# Mutating a minibinder against the Sm domain of zebrafish Edc3

The target is the Sm domain of Enhancer of mRNA-decapping protein 3 (Edc3) from Danio rerio: MALDWVGNLVSIHCGPTLGVYQGEISSVDQTSQTISLRNPFHNGVKCTVPEVTFSAMDIKDLKILEIS

The starting design is an 81-residue helical minibinder: MSAREMFKEIVSKARALFKEMISEIDDPELKKELEDLSKIFEERVKEVEKGEDEEIHKELGSFLLFLFYLQFFYEKYKRSQ

This is the structural model for those sequences.
């Protein structure tokens, strides 16, 4: 089973305070327990940084966004 | 919610997902891979659940990433059918 997360467009839900991020998964690090998104949007607004890193503990849900 | 309670919820969700995937997937090679992965997961659960709350807390992120991976895999599989 060789499913690779990297490169997939996703929506990361962080709860009501932090909100929702969208972007392309750039890395998943099991040692640090993190997922990073490149070219992120936060609640529909493009972030000023090229990449955002999330601790798995801050993620409430992760959804695949369709490539259409 | 305590680290141990969070751990139990994550494990419960992963177990339910394994059961559903193994039941719904018809590819015998993939089904066997999932069964093997489930056994490895259960061995890891046994190791971690013996730990103190502090050690369980350190492992929560890894179990969460694994659960998200399973959900991601199954969703992509279903879309390819």
């Amino acid at each position: 089973m060789a499913l690779d997360w990297v490169g997939n467009l996703v929506s990361i839900h962080c709860g009501p305070t932090l909100g929702v991020y969208q972007g392309e998964i750039s890395s998943v690090d099991q040692t640090s327990q993190t997922i990073s998104l490149r070219n992120p949007f936060h609640n529909g607004v493009k972030c000023t940084v090229p990449e955002v890193t999330f601790s798995a503990m801050d993620i409430k849900d992760l959804k695949i966004l369709e490539i259409s | 919610m305590s680290a141990r309670e969070m751990f139990k919820e994550i494990v419960s969700k992963a177990r339910a997902l394994f059961k559903e995937m193994i039941s719904e997937i018809d590819d015998p090679e993939l089904k066997k891979e999932l069964e093997d992965l489930s056994k490895i997961f259960e061995e890891r659960v046994k190791e971690v659940e013996k730990g103190e709350d502090e050690e369980i807390h350190k492992e929560l992120g890894s179990f969460l990433l694994f659960l998200f991976y399973l959900q991601f895999f199954y969703e992509k599989y279903k879309r390819s059918q």

The site combines the target's N-terminal residues M1, L3 and W5, the strand residues Q33 and I35, and a stretch from A56 to I67. The starting binder meets it almost entirely through helix 3.

All structures and binding effects here are computed, not measured, and may be mistaken. Each variant is built on the best design so far, the incumbent, and compared with it.

## L34->I

L34->I is a predicted regression from the incumbent. The binder's L34, in helix 2, rests against target M1. Isoleucine branches closer to the backbone and may suit the helix less well, but the variant has no reliable bound structure to check that against. Leucine stays.

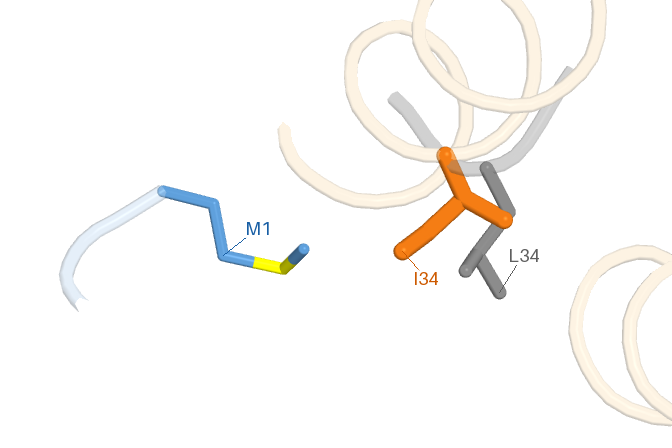
L34->I beside target M1, with the old side chain gray, the new one orange and the target blue. These views use one predicted model apiece and draw its polar contacts as dashes; only those that persist from model to model count as bonds in the text.

## Y69->L

With Y69->L, predicted binding deteriorates. The binder's Y69, in helix 3, lies against target M1, L3 and W5, whereas the leucine variant finds no convincing placement. Losing the flat ring or its polar group may be the cost, and tyrosine is retained.

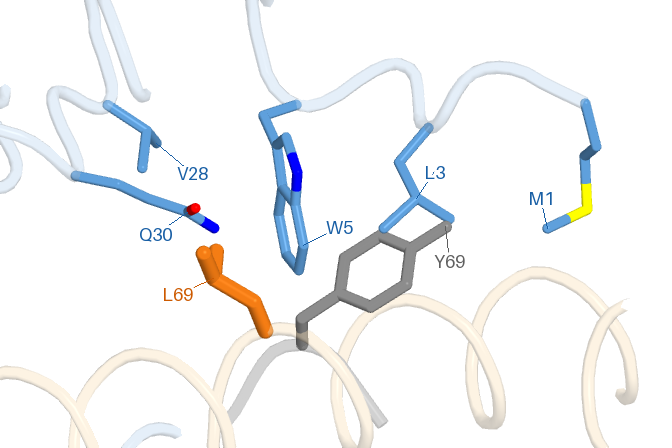
Y69->L with target M1, L3, W5, V28 and Q30.

## F73->V

The F73->V variant shows improved binding in the prediction and becomes the incumbent. Phenylalanine at this helix 3 position touches target M1 and L3, while valine reaches only L3. Since less contact does better here, the ring may have been crowding the target's N-terminus.

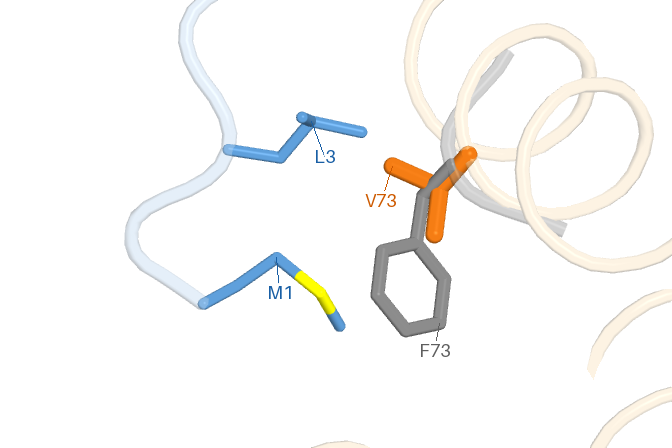
F73->V beside target M1 and L3.

## G61->P

G61->P is a large computed regression and is dropped. The binder's G61, early in helix 3, makes a backbone hydrogen bond to target Q33. With proline, no dependable binding mode emerges. Proline adds bulk and lacks a backbone NH, which this incumbent may be unable to accommodate.

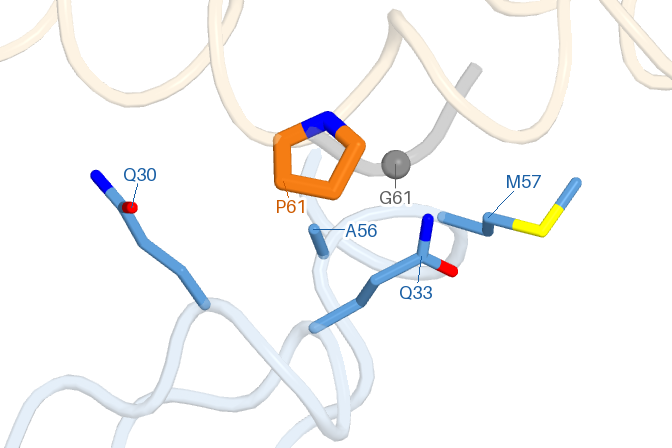
G61->P with target Q30, Q33, A56 and M57.

## L37->K, L67->R and Y69->H

With L37->K, L67->R and Y69->H together, predicted binding improves, and all three carry forward. The binder's H69 preserves tyrosine's contacts with target M1 and W5 and its hydrogen bond to the target L3 backbone, then adds a hydrogen bond to W5.

In binder helix 2, K37 settles against target M1, which leucine only grazed. Position 67 has no consistent target contact before or after, and binder R79 trades a salt bridge with target E66 for packing against target I67. The histidine is a plausible contributor, but its effect is not isolated.

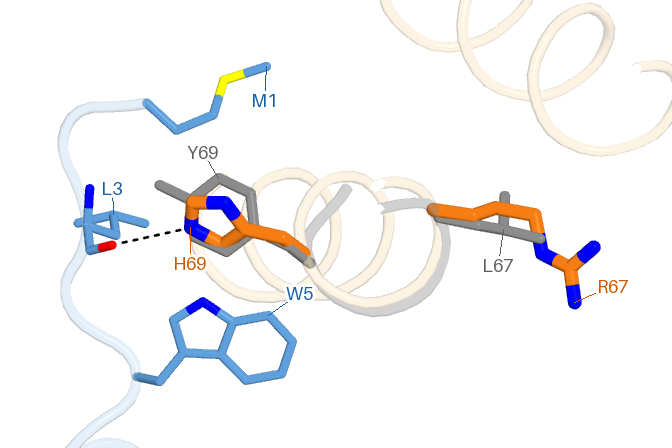
Y69->H and L67->R with target M1, L3 and W5.

## A14->I

The A14->I variant shows essentially unchanged predicted binding and is not kept. Neither side chain at this helix 1 position engages the target. Contacts shift elsewhere, with binder E33 and L70 reaching target M1 and binder H69 losing its hydrogen bond to target W5, to no evident net benefit.

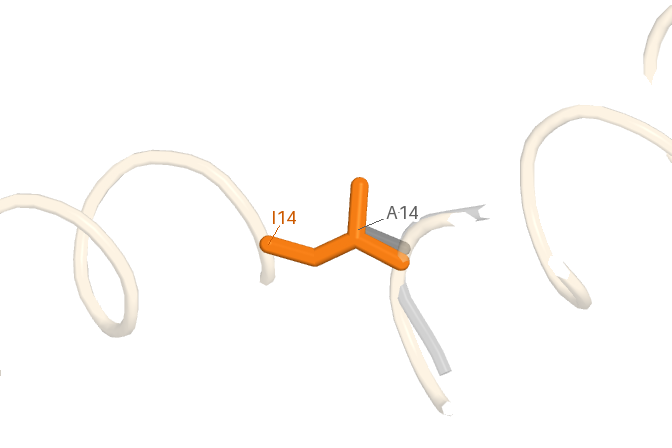
A14->I, with no target residue near enough to draw.

## F68->W

F68->W is a predicted step back from the incumbent. In the middle of helix 3, tryptophan keeps phenylalanine's contacts with target W5 and I59 and adds A56. However, binder L64 loses target A56 and M57, and binder H69 loses its hydrogen bond to target W5. The larger ring appears to compete with its neighbors in this setting, so phenylalanine stays.

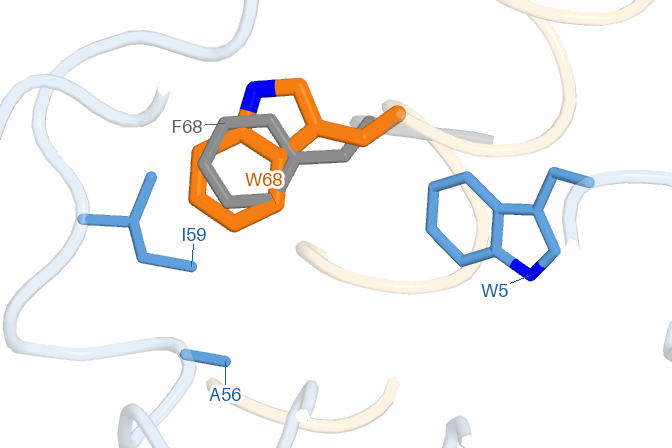
F68->W with target W5, A56 and I59.

## F18->L, H57->F and F68->W

Combining F18->L, H57->F and F68->W weakens modelled binding, and none is adopted. Binder position 18, in helix 1, remains off the interface, and F57 in helix 3 only brushes target M57. The tryptophan now lies along target I59, K60, D61 and L62 but gives up W5, while binder E75 and R79 lose their packing against target I64 and I67. Those losses may outweigh the gains.

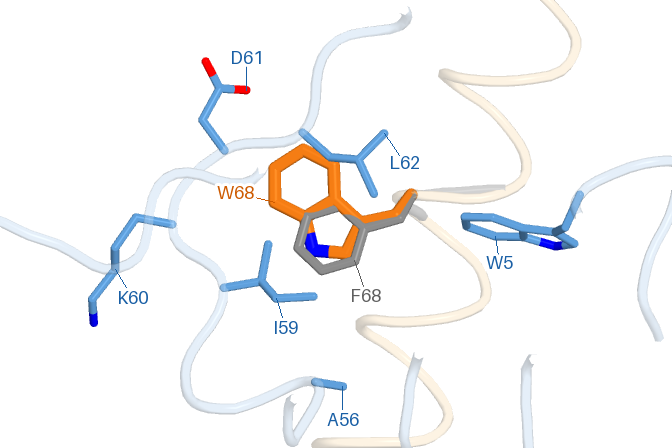
F68->W with target W5, A56 and I59 through L62.

## L64->I

The L64->I variant is predicted to bind about as well as the incumbent, which stays in place. Both isomers sit against target A56 and M57, suggesting that this helix 3 contact tolerates either branching pattern here.

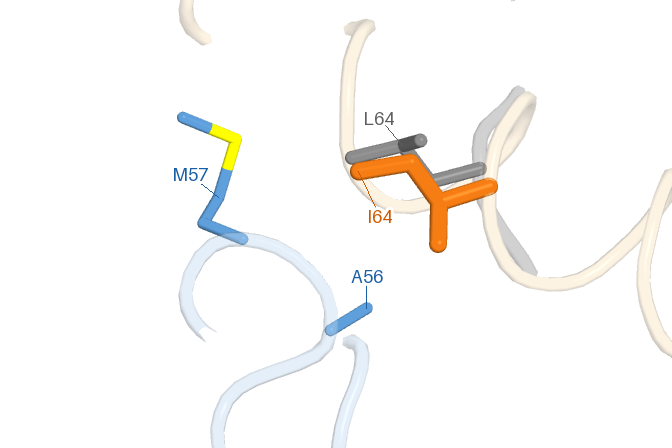
L64->I beside target A56 and M57.

## Q71->E and F72->I

Q71->E with F72->I is a computed improvement, and both helix 3 mutations are kept. The binder's I72 holds on to target W5 and I64 while releasing N8. Position 71 stays peripheral, moving from a faint contact with target D61 to faint ones with L62 and I64.

Binder F68 also gains target L62, and binder R79 hydrogen-bonds to the target L65 backbone. A smaller residue at 72 may let the helix seat better, though the glutamate could contribute too. Binder H69 loses its hydrogen bond to target W5, so that bond seems dispensable.

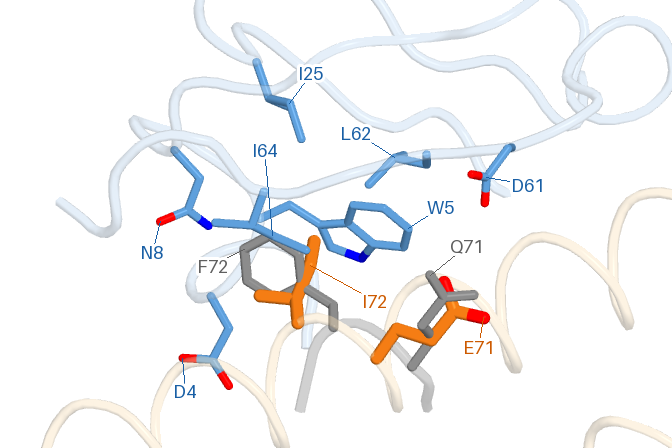
F72->I and Q71->E with nearby target residues, including W5, N8, D61, L62 and I64.

## K58->T, H69->I and E75->V

With K58->T, H69->I and E75->V, predicted binding deteriorates sharply, and the incumbent stands. The mutations disturb points all along binder helix 3: K58's backbone hydrogen bond to target Q33, H69's contact with target W5, and E75's with target I64. The variant cannot be placed reliably. All three new residues are beta-branched and may destabilize the helix, but none can be singled out.

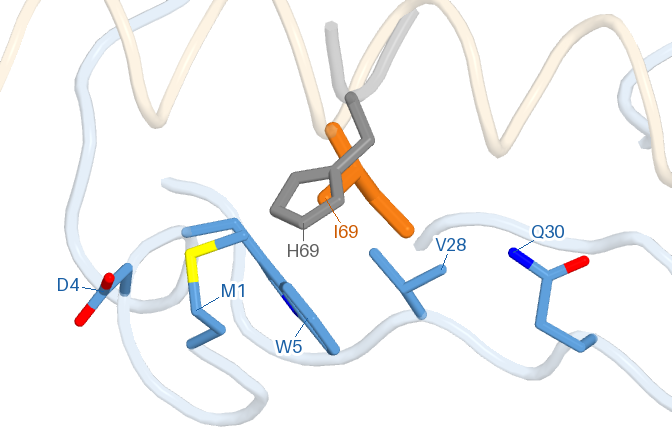
H69->I with target M1, D4, W5, V28 and Q30.

## F68->W, H69->G and V73->I

The F68->W, H69->G and V73->I variant shows reduced predicted binding and is set aside. Tryptophan exchanges target W5 for A56, and glycine, with no side chain, hardly reaches W5. Binder I73 picks up target D4, but binder L64 again loses target A56 and M57. Poorer coverage of these hydrophobic residues is a likely cost.

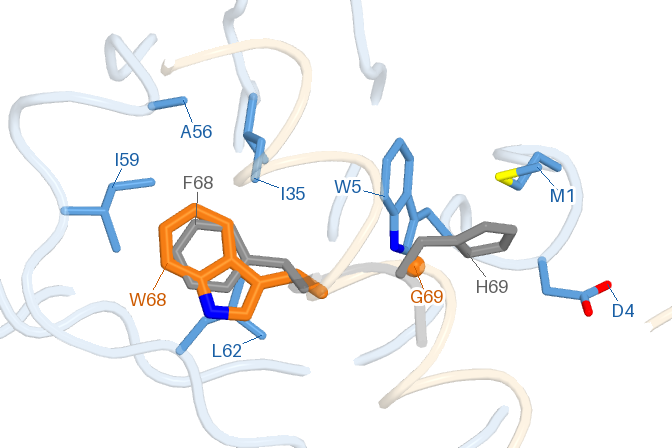
F68->W and H69->G with nearby target residues, including W5, A56, I59 and L62.

## G61->P, L64->K and F68->W

G61->P, L64->K and F68->W together give a large predicted improvement and form the new incumbent. Where leucine lay against target A56 and M57, binder K64 hydrogen-bonds to the backbone of target A56, M57 and I59. Lysine's long chain and terminal ammonium group suit such a cluster of carbonyls.

Binder P61 replaces glycine's hydrogen bond with packing against target Q33 and M57. Binder W68 retains target W5, I59 and L62 and adds D61, which also forms a salt bridge with binder R67.

Proline and tryptophan each did worse alone on earlier incumbents. Perhaps the flexible lysine makes room for tryptophan while proline covers target M57, but lysine is never tested alone, so the gain belongs to the combination.

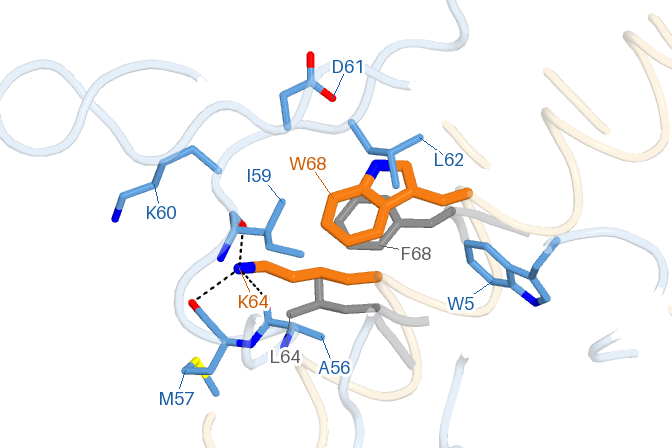
F68->W and L64->K with target W5, A56, M57 and I59 through L62.

## H57->Y and K64->I

With H57->Y and K64->I, expected binding falls steeply, and both are rejected. The binder's H57 had rested on target M57, and isoleucine cannot reproduce lysine's side-chain hydrogen bonds to the target backbone. No trustworthy pose remains. Isoleucine was tolerated at 64 earlier, so either the remodelled interface depends on lysine or the tyrosine is disruptive, or both.

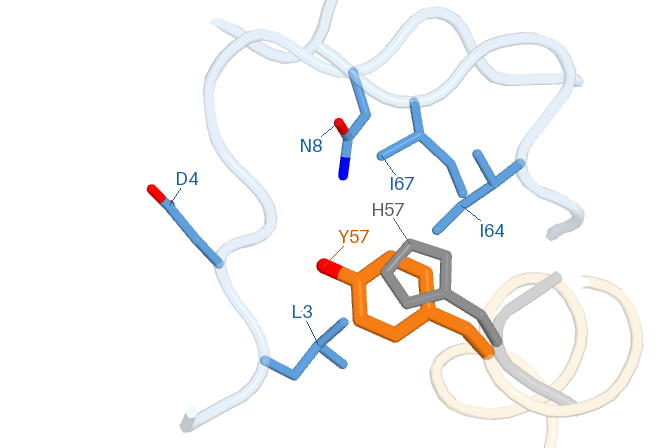
H57->Y, with the old binder laid onto the new pose, near target L3, D4, N8, I64 and I67.

## What this target wants from a binder

The best design comes from the G61->P, L64->K and F68->W variant: MSAREMFKEIVSKARALFKEMISEIDDPELKKELEDKSKIFEERVKEVEKGEDEEIHKELPSFKLFRWHLEIVYEKYKRSQ

It also carries L37->K, L67->R, Y69->H, Q71->E, F72->I and F73->V. Its interface is confidently modelled, and it is predicted to bind far better than the starting design.

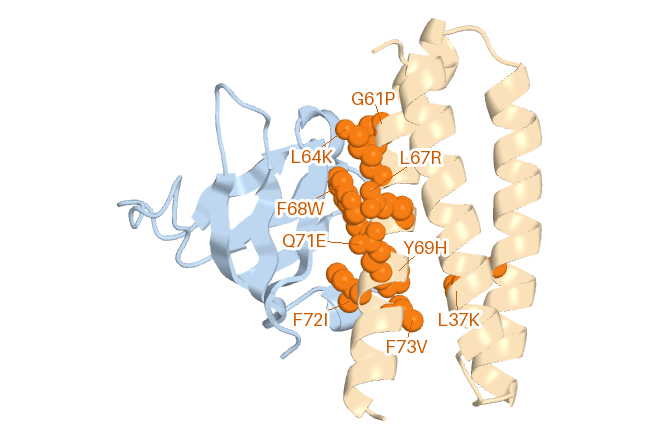
The final complex, with the target pale blue, the binder pale orange and side chains that differ from the start as orange spheres.

The predictions favor one helix that surrounds target W5, using hydrophobic L65 and I72, an aromatic residue at 68 and a polar ring at 69. They favor P61, K64 and W68 as a set, with lysine bonding to the target backbone and R67 pairing with target D61. At the helix's far end, the long polar side chains of binder E75, K76 and R79 together cover target D4, I64 and I67.

They disfavor proline at binder position 61 or tryptophan at 68 while leucine occupies 64, and they prefer valine to phenylalanine at 73. Isoleucine at 34 is best avoided, as is losing the ring at 69: every variant without it is predicted to bind worse, although only the leucine was tested alone.